Mutating a minibinder against a Haladaptatus halobacterial output domain

The starting design was a 73-residue minibinder that sat with two helices and a loop against a halobacterial output domain-containing protein from Haladaptatus. All structures and changes in binding described here were computed, not measured at the bench.

Target (possibly one domain of the protein): MSSEKYLKPIQVTENDTADANGVRTSYLYDISSYITQGNTCMGIVAALASRSRQSELDLPPLGRVIDAGALDRLIEQQIVGDQQNPVSVTFPYEIYLITVSGNGTALIRT

Starting binder: MKVKFTKETKNYIYEVFVEIDEPTKPAKNYLEIIREKLSKVKDIEEVELRKMLLAYAPEGVEIKVRKRRRKNN

Backbone model:
Amino acid sequence: MSSEKYLKPIQVTENDTADANGVRTSYLYDISSYITQGNTCMGIVAALASRSRQSELDLPPLGRVIDAGALDRLIEQQIVGDQQNPVSVTFPYEIYLITVSGNGTALIRT
Amino acid sequence: MKVKFTKETKNYIYEVFVEIDEPTKPAKNYLEIIREKLSKVKDIEEVELRKMLLAYAPEGVEIKVRKRRRKNN
Repeated sequence: MSSEKYLKPIQVTENDTADANGVRTSYLYDISSYITQGNTCMGIVAALASRSRQSELDLPPLGRVIDAGALDRLIEQQIVGDQQNPVSVTFPYEIYLITVSGNGTALIRT
Repeated sequence: MKVKFTKETKNYIYEVFVEIDEPTKPAKNYLEIIREKLSKVKDIEEVELRKMLLAYAPEGVEIKVRKRRRKNN
């Protein structure tokens, strides 16, 4: 029995299309509790750990890829403020393409 | 370059040890992130604090985190 506690995705999509990139999968996670506490990057790490079945401690730090503090501030302001046009940020991380949204979600695509 | 942060709460003392290769803008920003995150700590497990701070670490920065019980409390 694993001692790790992983998030459950709220949506999983697998598209097998004939485009140049082949099969694409996406896992959608609710990280709104992390965002409201100003810890957006921790929410992304929890989603990545859940998607990859790794310990959060084994993941390369997000801060090596993006300005993680700035990401936290940007996303936190959106979930508190204007909900009509939530901001999203997309960035690559290892084999994944990550989209975090002010609507409270992290989308992890391969 | 070595920097140490200490946060005392009612029952615990949290220590964060930071080693920086060069005092770059990302490294200086990271020190501010540590200050902000630690200012909000009341009761957190050592490993959870380490996970939180590691997520924000830029290239060229290493950290160690320690939680210990406060004396006479």

On the binder's first helix, I33 lay against target G69, while K37 hydrogen-bonded to target N39 and the G38 backbone and formed a salt bridge with target D72. On the second helix, K51 rested on target E56 and L57, and M52 on target M42. Y56 fitted against target C41, A68 and D72, hydrogen-bonding to the last. Main-chain hydrogen bonds joined A55 to target L62 and G63, and the loop's A57 to target R64, which also paired with E59. Throughout, residues are the binder's unless marked as the target's, and the template is the best design so far.

1. E59I was predicted to improve binding. This loop position traded its salt bridge with target R64 for packing against the same residue, perhaps using the arginine's hydrocarbon stem, and L54 gained contact with target P61. The mutant became the template.

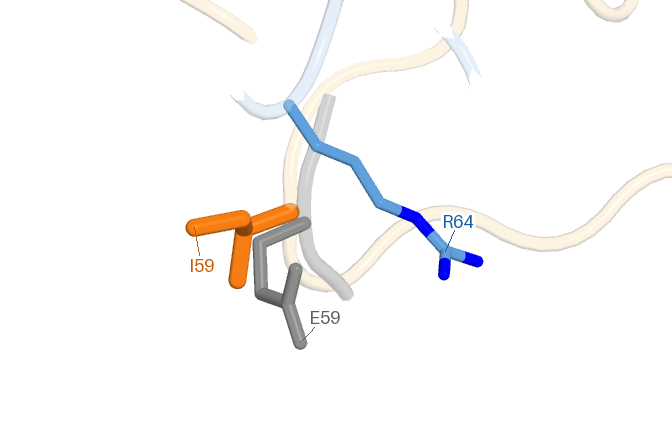
E59I beside target R64, with the old side chain in gray, the new one in orange and the target's residues in blue. In every panel, a dashed line is a polar contact in that particular model; only those that persist from model to model count as bonds in the text.

2. K2R with K51L was superior by the score, and both were kept. Position 2, on the first strand, had no steady target contact either way. L51 kept target E56 and exchanged target L57 for M42 and V45, a nonpolar patch that plausibly suited leucine, though the pair left the credit undivided.

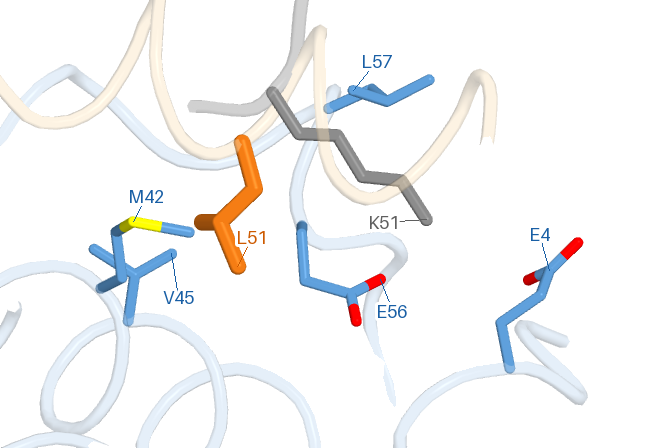
K51L among target M42, V45, E56 and L57.

3. With R50E, the modelled interface deteriorated sharply. R50, on the second helix, had leaned on target L57, and the mutant could not be placed with confidence. A new negative charge in the neighbourhood of target E56 may have been unfavorable.

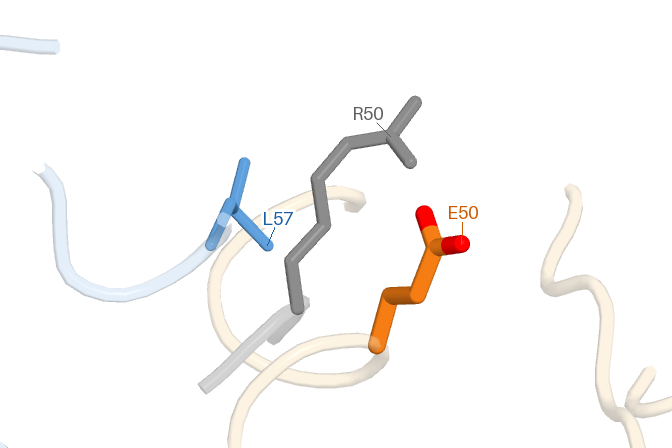
R50E next to target L57.

4. E48Y plus V61E was far inferior by the score. E48, on the second helix, had formed a salt bridge with target K5, while V61, on the third strand, only grazed target R64. Tyrosine cannot supply that charge pair, but no reliable pose emerged, and either mutation could have been responsible.

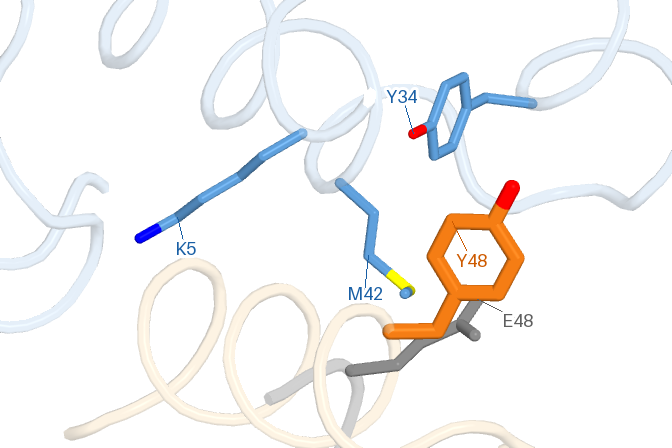
E48Y with target K5, Y34 and M42.

5. The reversions L51K and I59E were predicted to impair binding severely. K51 left target M42 and V45 and lay on target E56 and L57, while E59 touched target R64 without recovering its salt bridge. L54 also lost target L57, and Y56 lost target M42, suggesting a general loosening of nonpolar packing.

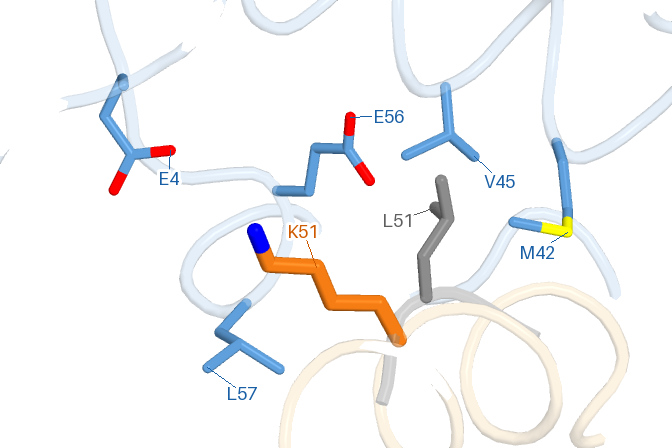
L51K among target M42, V45, E56 and L57.

6. K37A, L54I and P58L together were far inferior by the score and gave no dependable pose. Alanine removed the group that bonded to target G38, N39 and D72. L54 had rested on target L57, and P58 had brushed target G63 and R64, so altered packing or loop shape could also have contributed.

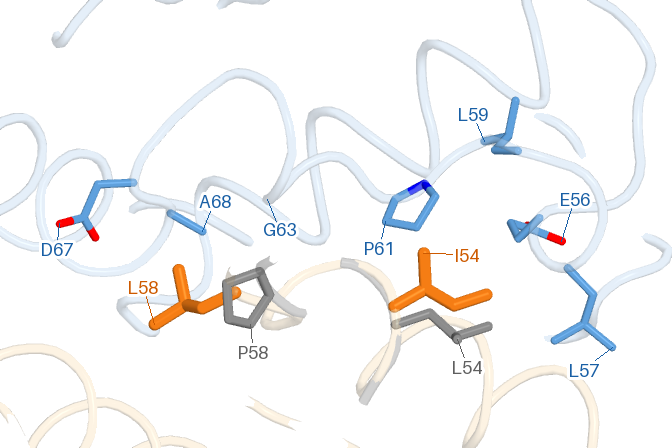
L54I and P58L near target L57, L59, P61 and G63.

7. Under E48R and V61E, the modelled interface deteriorated badly, leaving the binder's placement uncertain. Arginine put a positive charge where E48 had paired with target K5. Because mutant 4 also carried V61E, neither established that position 48 was the cause.

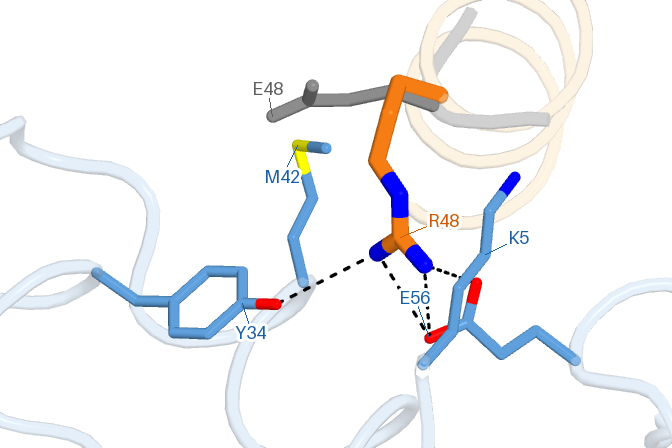
E48R with target K5, Y34, M42 and E56.

8. P58D alone was predicted to impair binding greatly. Proline had hardly touched target G63 and R64. Aspartate packed against that glycine, but the main-chain hydrogen bonds from A55 to target L62 and G63 and from A57 to target R64 all vanished. Proline's rigid ring probably held the neighbouring backbone in position, so a residue with little contact of its own could still matter.

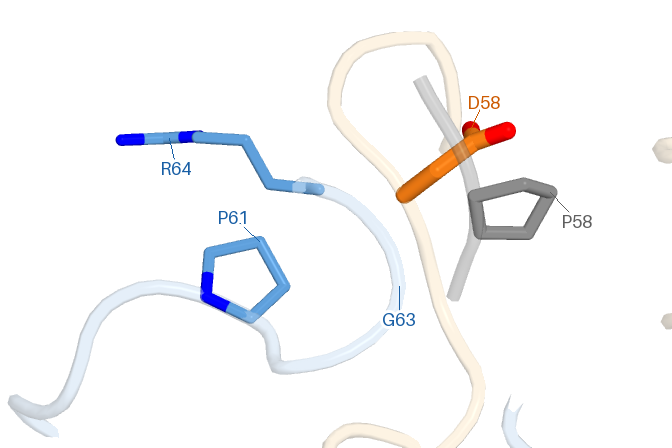
P58D beside target P61, G63 and R64.

9. I33V with Y56H was far inferior by the score, with no trustworthy pose. I33 had only skimmed target G69, whereas Y56 had packed against target C41, M42, A68 and D72 and hydrogen-bonded to that aspartate. Histidine's shorter reach was a plausible cause, though it was not tested alone.

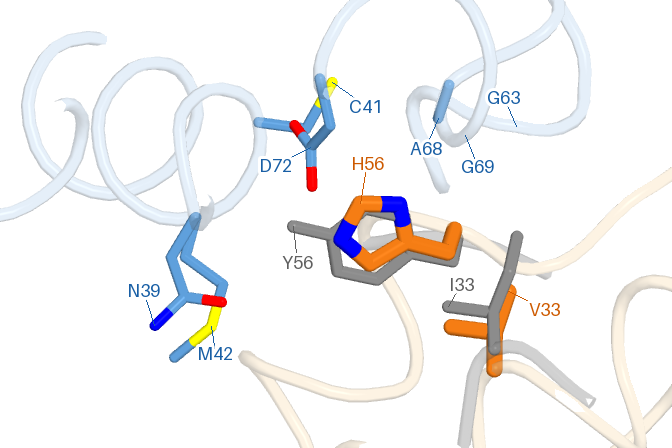
Y56H and I33V laid onto the template's pose, with target C41, M42, A68, G69 and D72.

10. K37E made the modelled interface deteriorate drastically, and no confident placement was found. Lysine had bonded to target G38, N39 and D72. Reversing its charge likely turned attraction to the aspartate into repulsion, besides removing a hydrogen-bond donor. Mutant 2 remained the template.

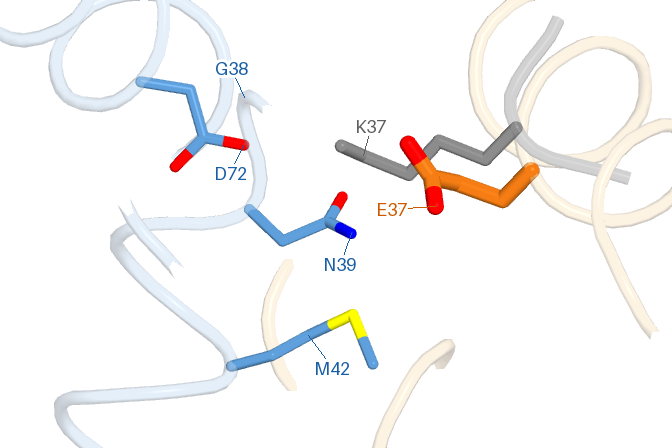
K37E laid onto the template's pose, with target G38, N39 and D72.

11. A55V with I59E was predicted to improve binding, and both were carried forward. V55 kept the main-chain bonds to target L62 and G63 and added packing against target C41 and V45, while E59 regained its salt bridge with target R64. Nearby, L51 shifted from target V45 to L57, and L54 reached target P61. Valine may have filled nonpolar space that alanine left open, but its effect was not isolated.

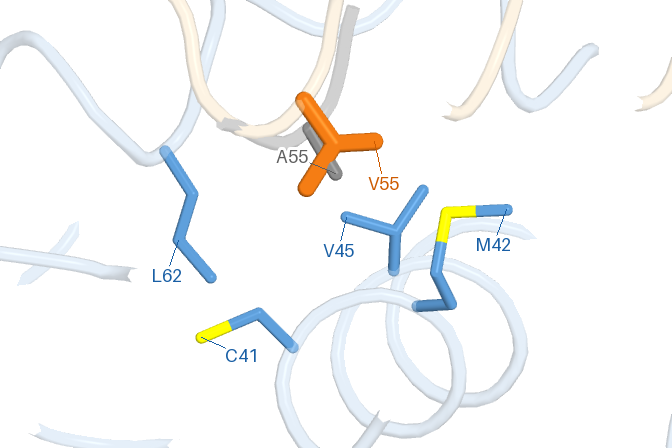
A55V among target C41, M42, V45 and L62.

12. K37N plus E48F was far inferior to the new template by the score. N37 held no steady target contact, forfeiting lysine's bonds to target G38, N39 and D72. F48 settled on target M42, which glutamate had only brushed, but M52 lost its own contact there. The result fitted a need for lysine's reach and charge, without excluding harm from phenylalanine.

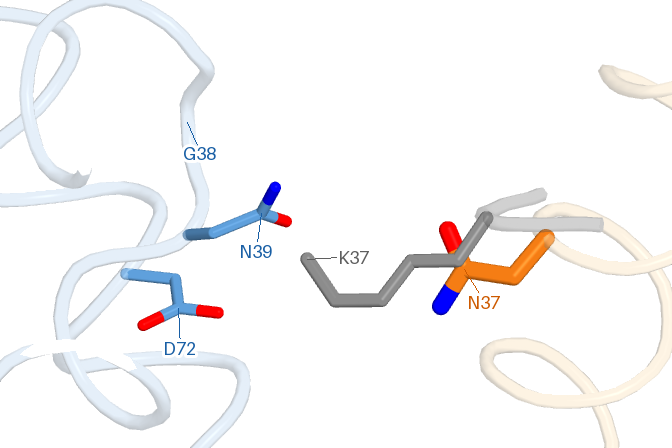
K37N with target G38, N39 and D72.

13. With E19D and L51K, the modelled interface deteriorated. Position 19, on the second strand, made no steady target contact before or after. K51 retained target E56 and L57 but gave up M42, and L54 lost target L57, so reduced nonpolar packing was a possible explanation.

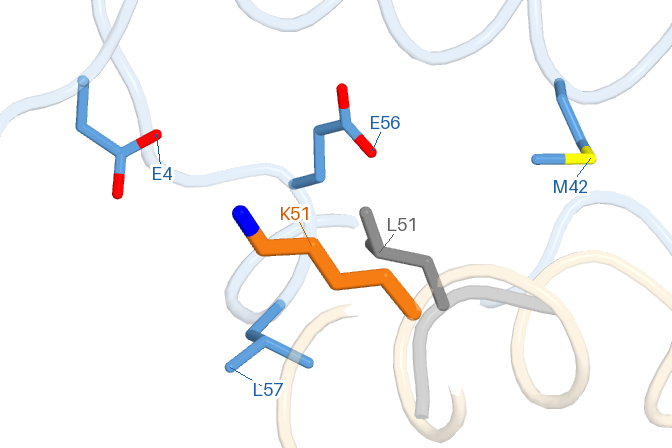
L51K near target E4, M42, E56 and L57.

14. V3I with L51K was also inferior by the score. Neither residue at position 3, on the first strand, engaged the target steadily. K51 kept only target L57, and L54 came away from target L57 and P61. Along with mutant 13, this suggested that leucine suited position 51 on this template.

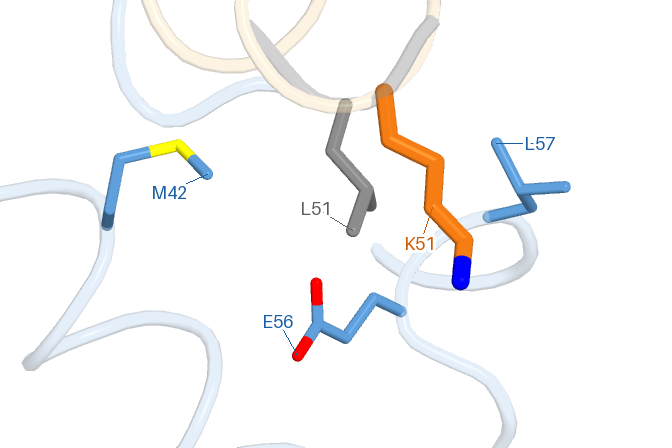
L51K beside target M42, E56 and L57.

15. I33T, L51K and A57M together improved the modelled interface and became the template. M57 preserved the main-chain bond to target R64 and added packing on target P61, a natural partner for a flexible nonpolar side chain. K51 lost target M42 but this time formed a salt bridge with target E56. T33 only grazed target G69 and R73, where isoleucine had packed on the glycine, and N29 gained a hydrogen bond to target D67. No single mutation could be credited.

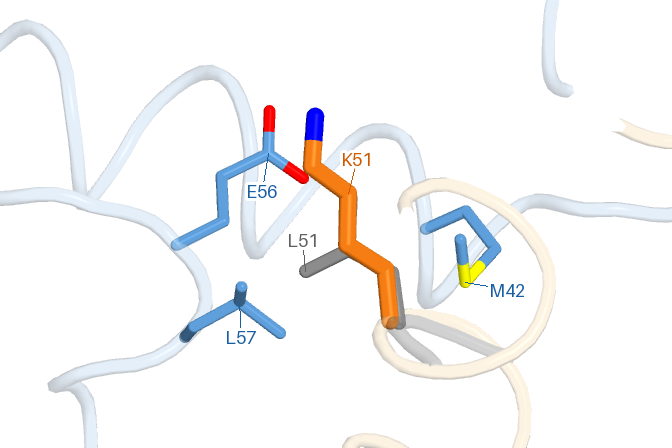
L51K with target M42, E56 and L57.

16. K51L left the score essentially unchanged, so the template kept lysine. Leucine gave up the salt bridge with target E56 and picked up target M42, while M52 lost that methionine. The exchanges seemingly balanced, implying that the preference at position 51 depended on the rest of the binder.

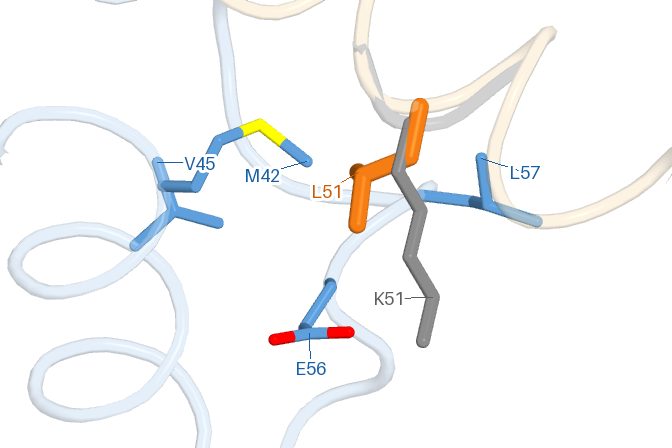
K51L among target M42, V45, E56 and L57.

17. T33I with Y56M was predicted to impair binding heavily, and no reliable pose resulted. Methionine lacked both the ring that had lain against target C41, M42, A68 and G69 and the hydroxyl for bonding to target D72. Since earlier templates had carried I33, losing tyrosine was the likelier cause.

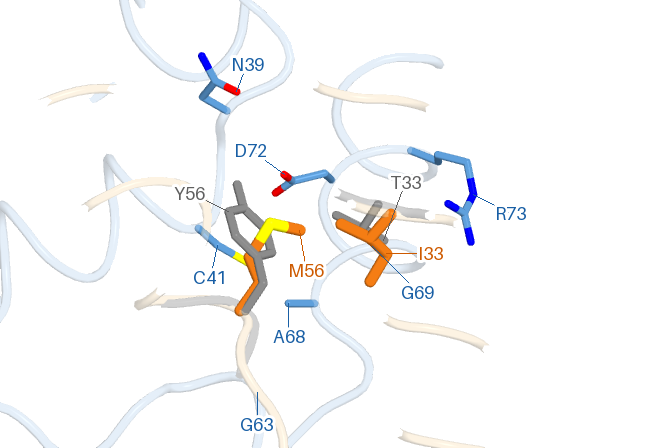
Y56M and T33I near target C41, A68, G69, D72 and R73.

18. For E48N with Y56S, the modelled interface deteriorated steeply. N48 lost an already faint contact with target M42. Serine barely reached target G63 and A68, giving up tyrosine's packing and its bond to target D72. L54 and M57 both left target P61, and M57 lost its main-chain bond to target R64. New contacts, including a salt bridge from E36 to target R73, evidently did not compensate.

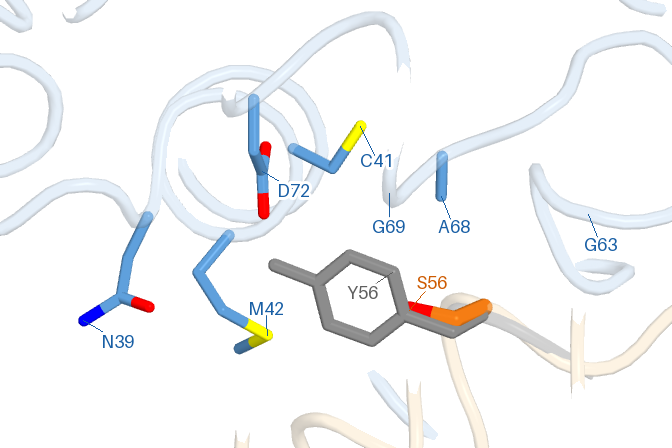
Y56S with target C41, M42, G63, A68 and D72.

19. Y56N, M57Y and E59L were far inferior by the score, and the mutant could not be positioned confidently. The mutations replaced tyrosine's broad contact around target A68 and D72, methionine's with target P61 and glutamate's with target R64. The result matched the other replacements of Y56, though the loop mutations may have shared the blame.

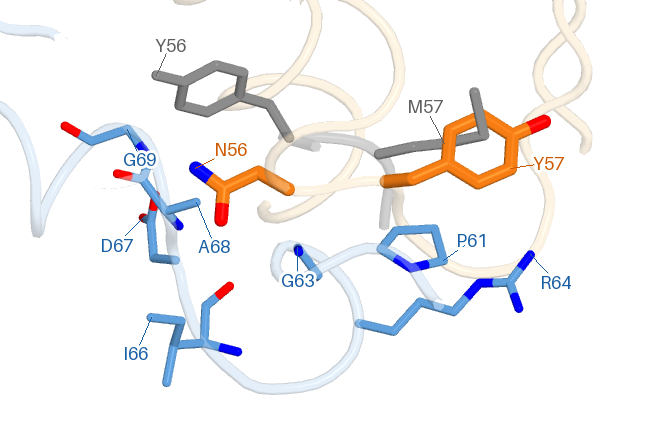
Y56N and M57Y laid onto the template's pose, with target P61, G63, R64, A68 and G69.

The best design overall was mutant 15, which had a confidently predicted interface and was far superior to the start by the score. It carried K2R, I33T, A55V and A57M, with positions 51 and 59 back at their original residues.

Final binder: MRVKFTKETKNYIYEVFVEIDEPTKPAKNYLETIREKLSKVKDIEEVELRKMLLVYMPEGVEIKVRKRRRKNN

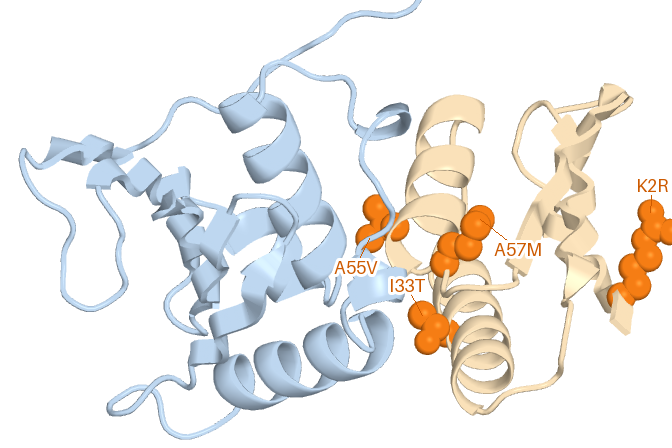
The whole final complex, with the target in pale blue, the binder in pale orange and side chains that differ from the start as orange spheres.

Against this target, the predictions favored two anchors on target D72: a long, positive K37 that also reached target G38 and N39, and an aromatic, hydrogen-bonding Y56 beside target C41, M42 and A68. They also favored main-chain bonds from positions 55 and 57 to target L62, G63 and R64, apparently supported by P58. Around these, the best design placed nonpolar side chains on nonpolar surface, with a compact V55 on target C41, M42 and V45, M52 on target M42, and L54 and M57 on target P61. Position 51 accepted leucine or lysine, and position 59 isoleucine or glutamate, depending on context. The predictions argued against acidic residues at 37, 50 or 58 and, on evidence from combined mutations only, against replacing Y56 or E48 or introducing V61E.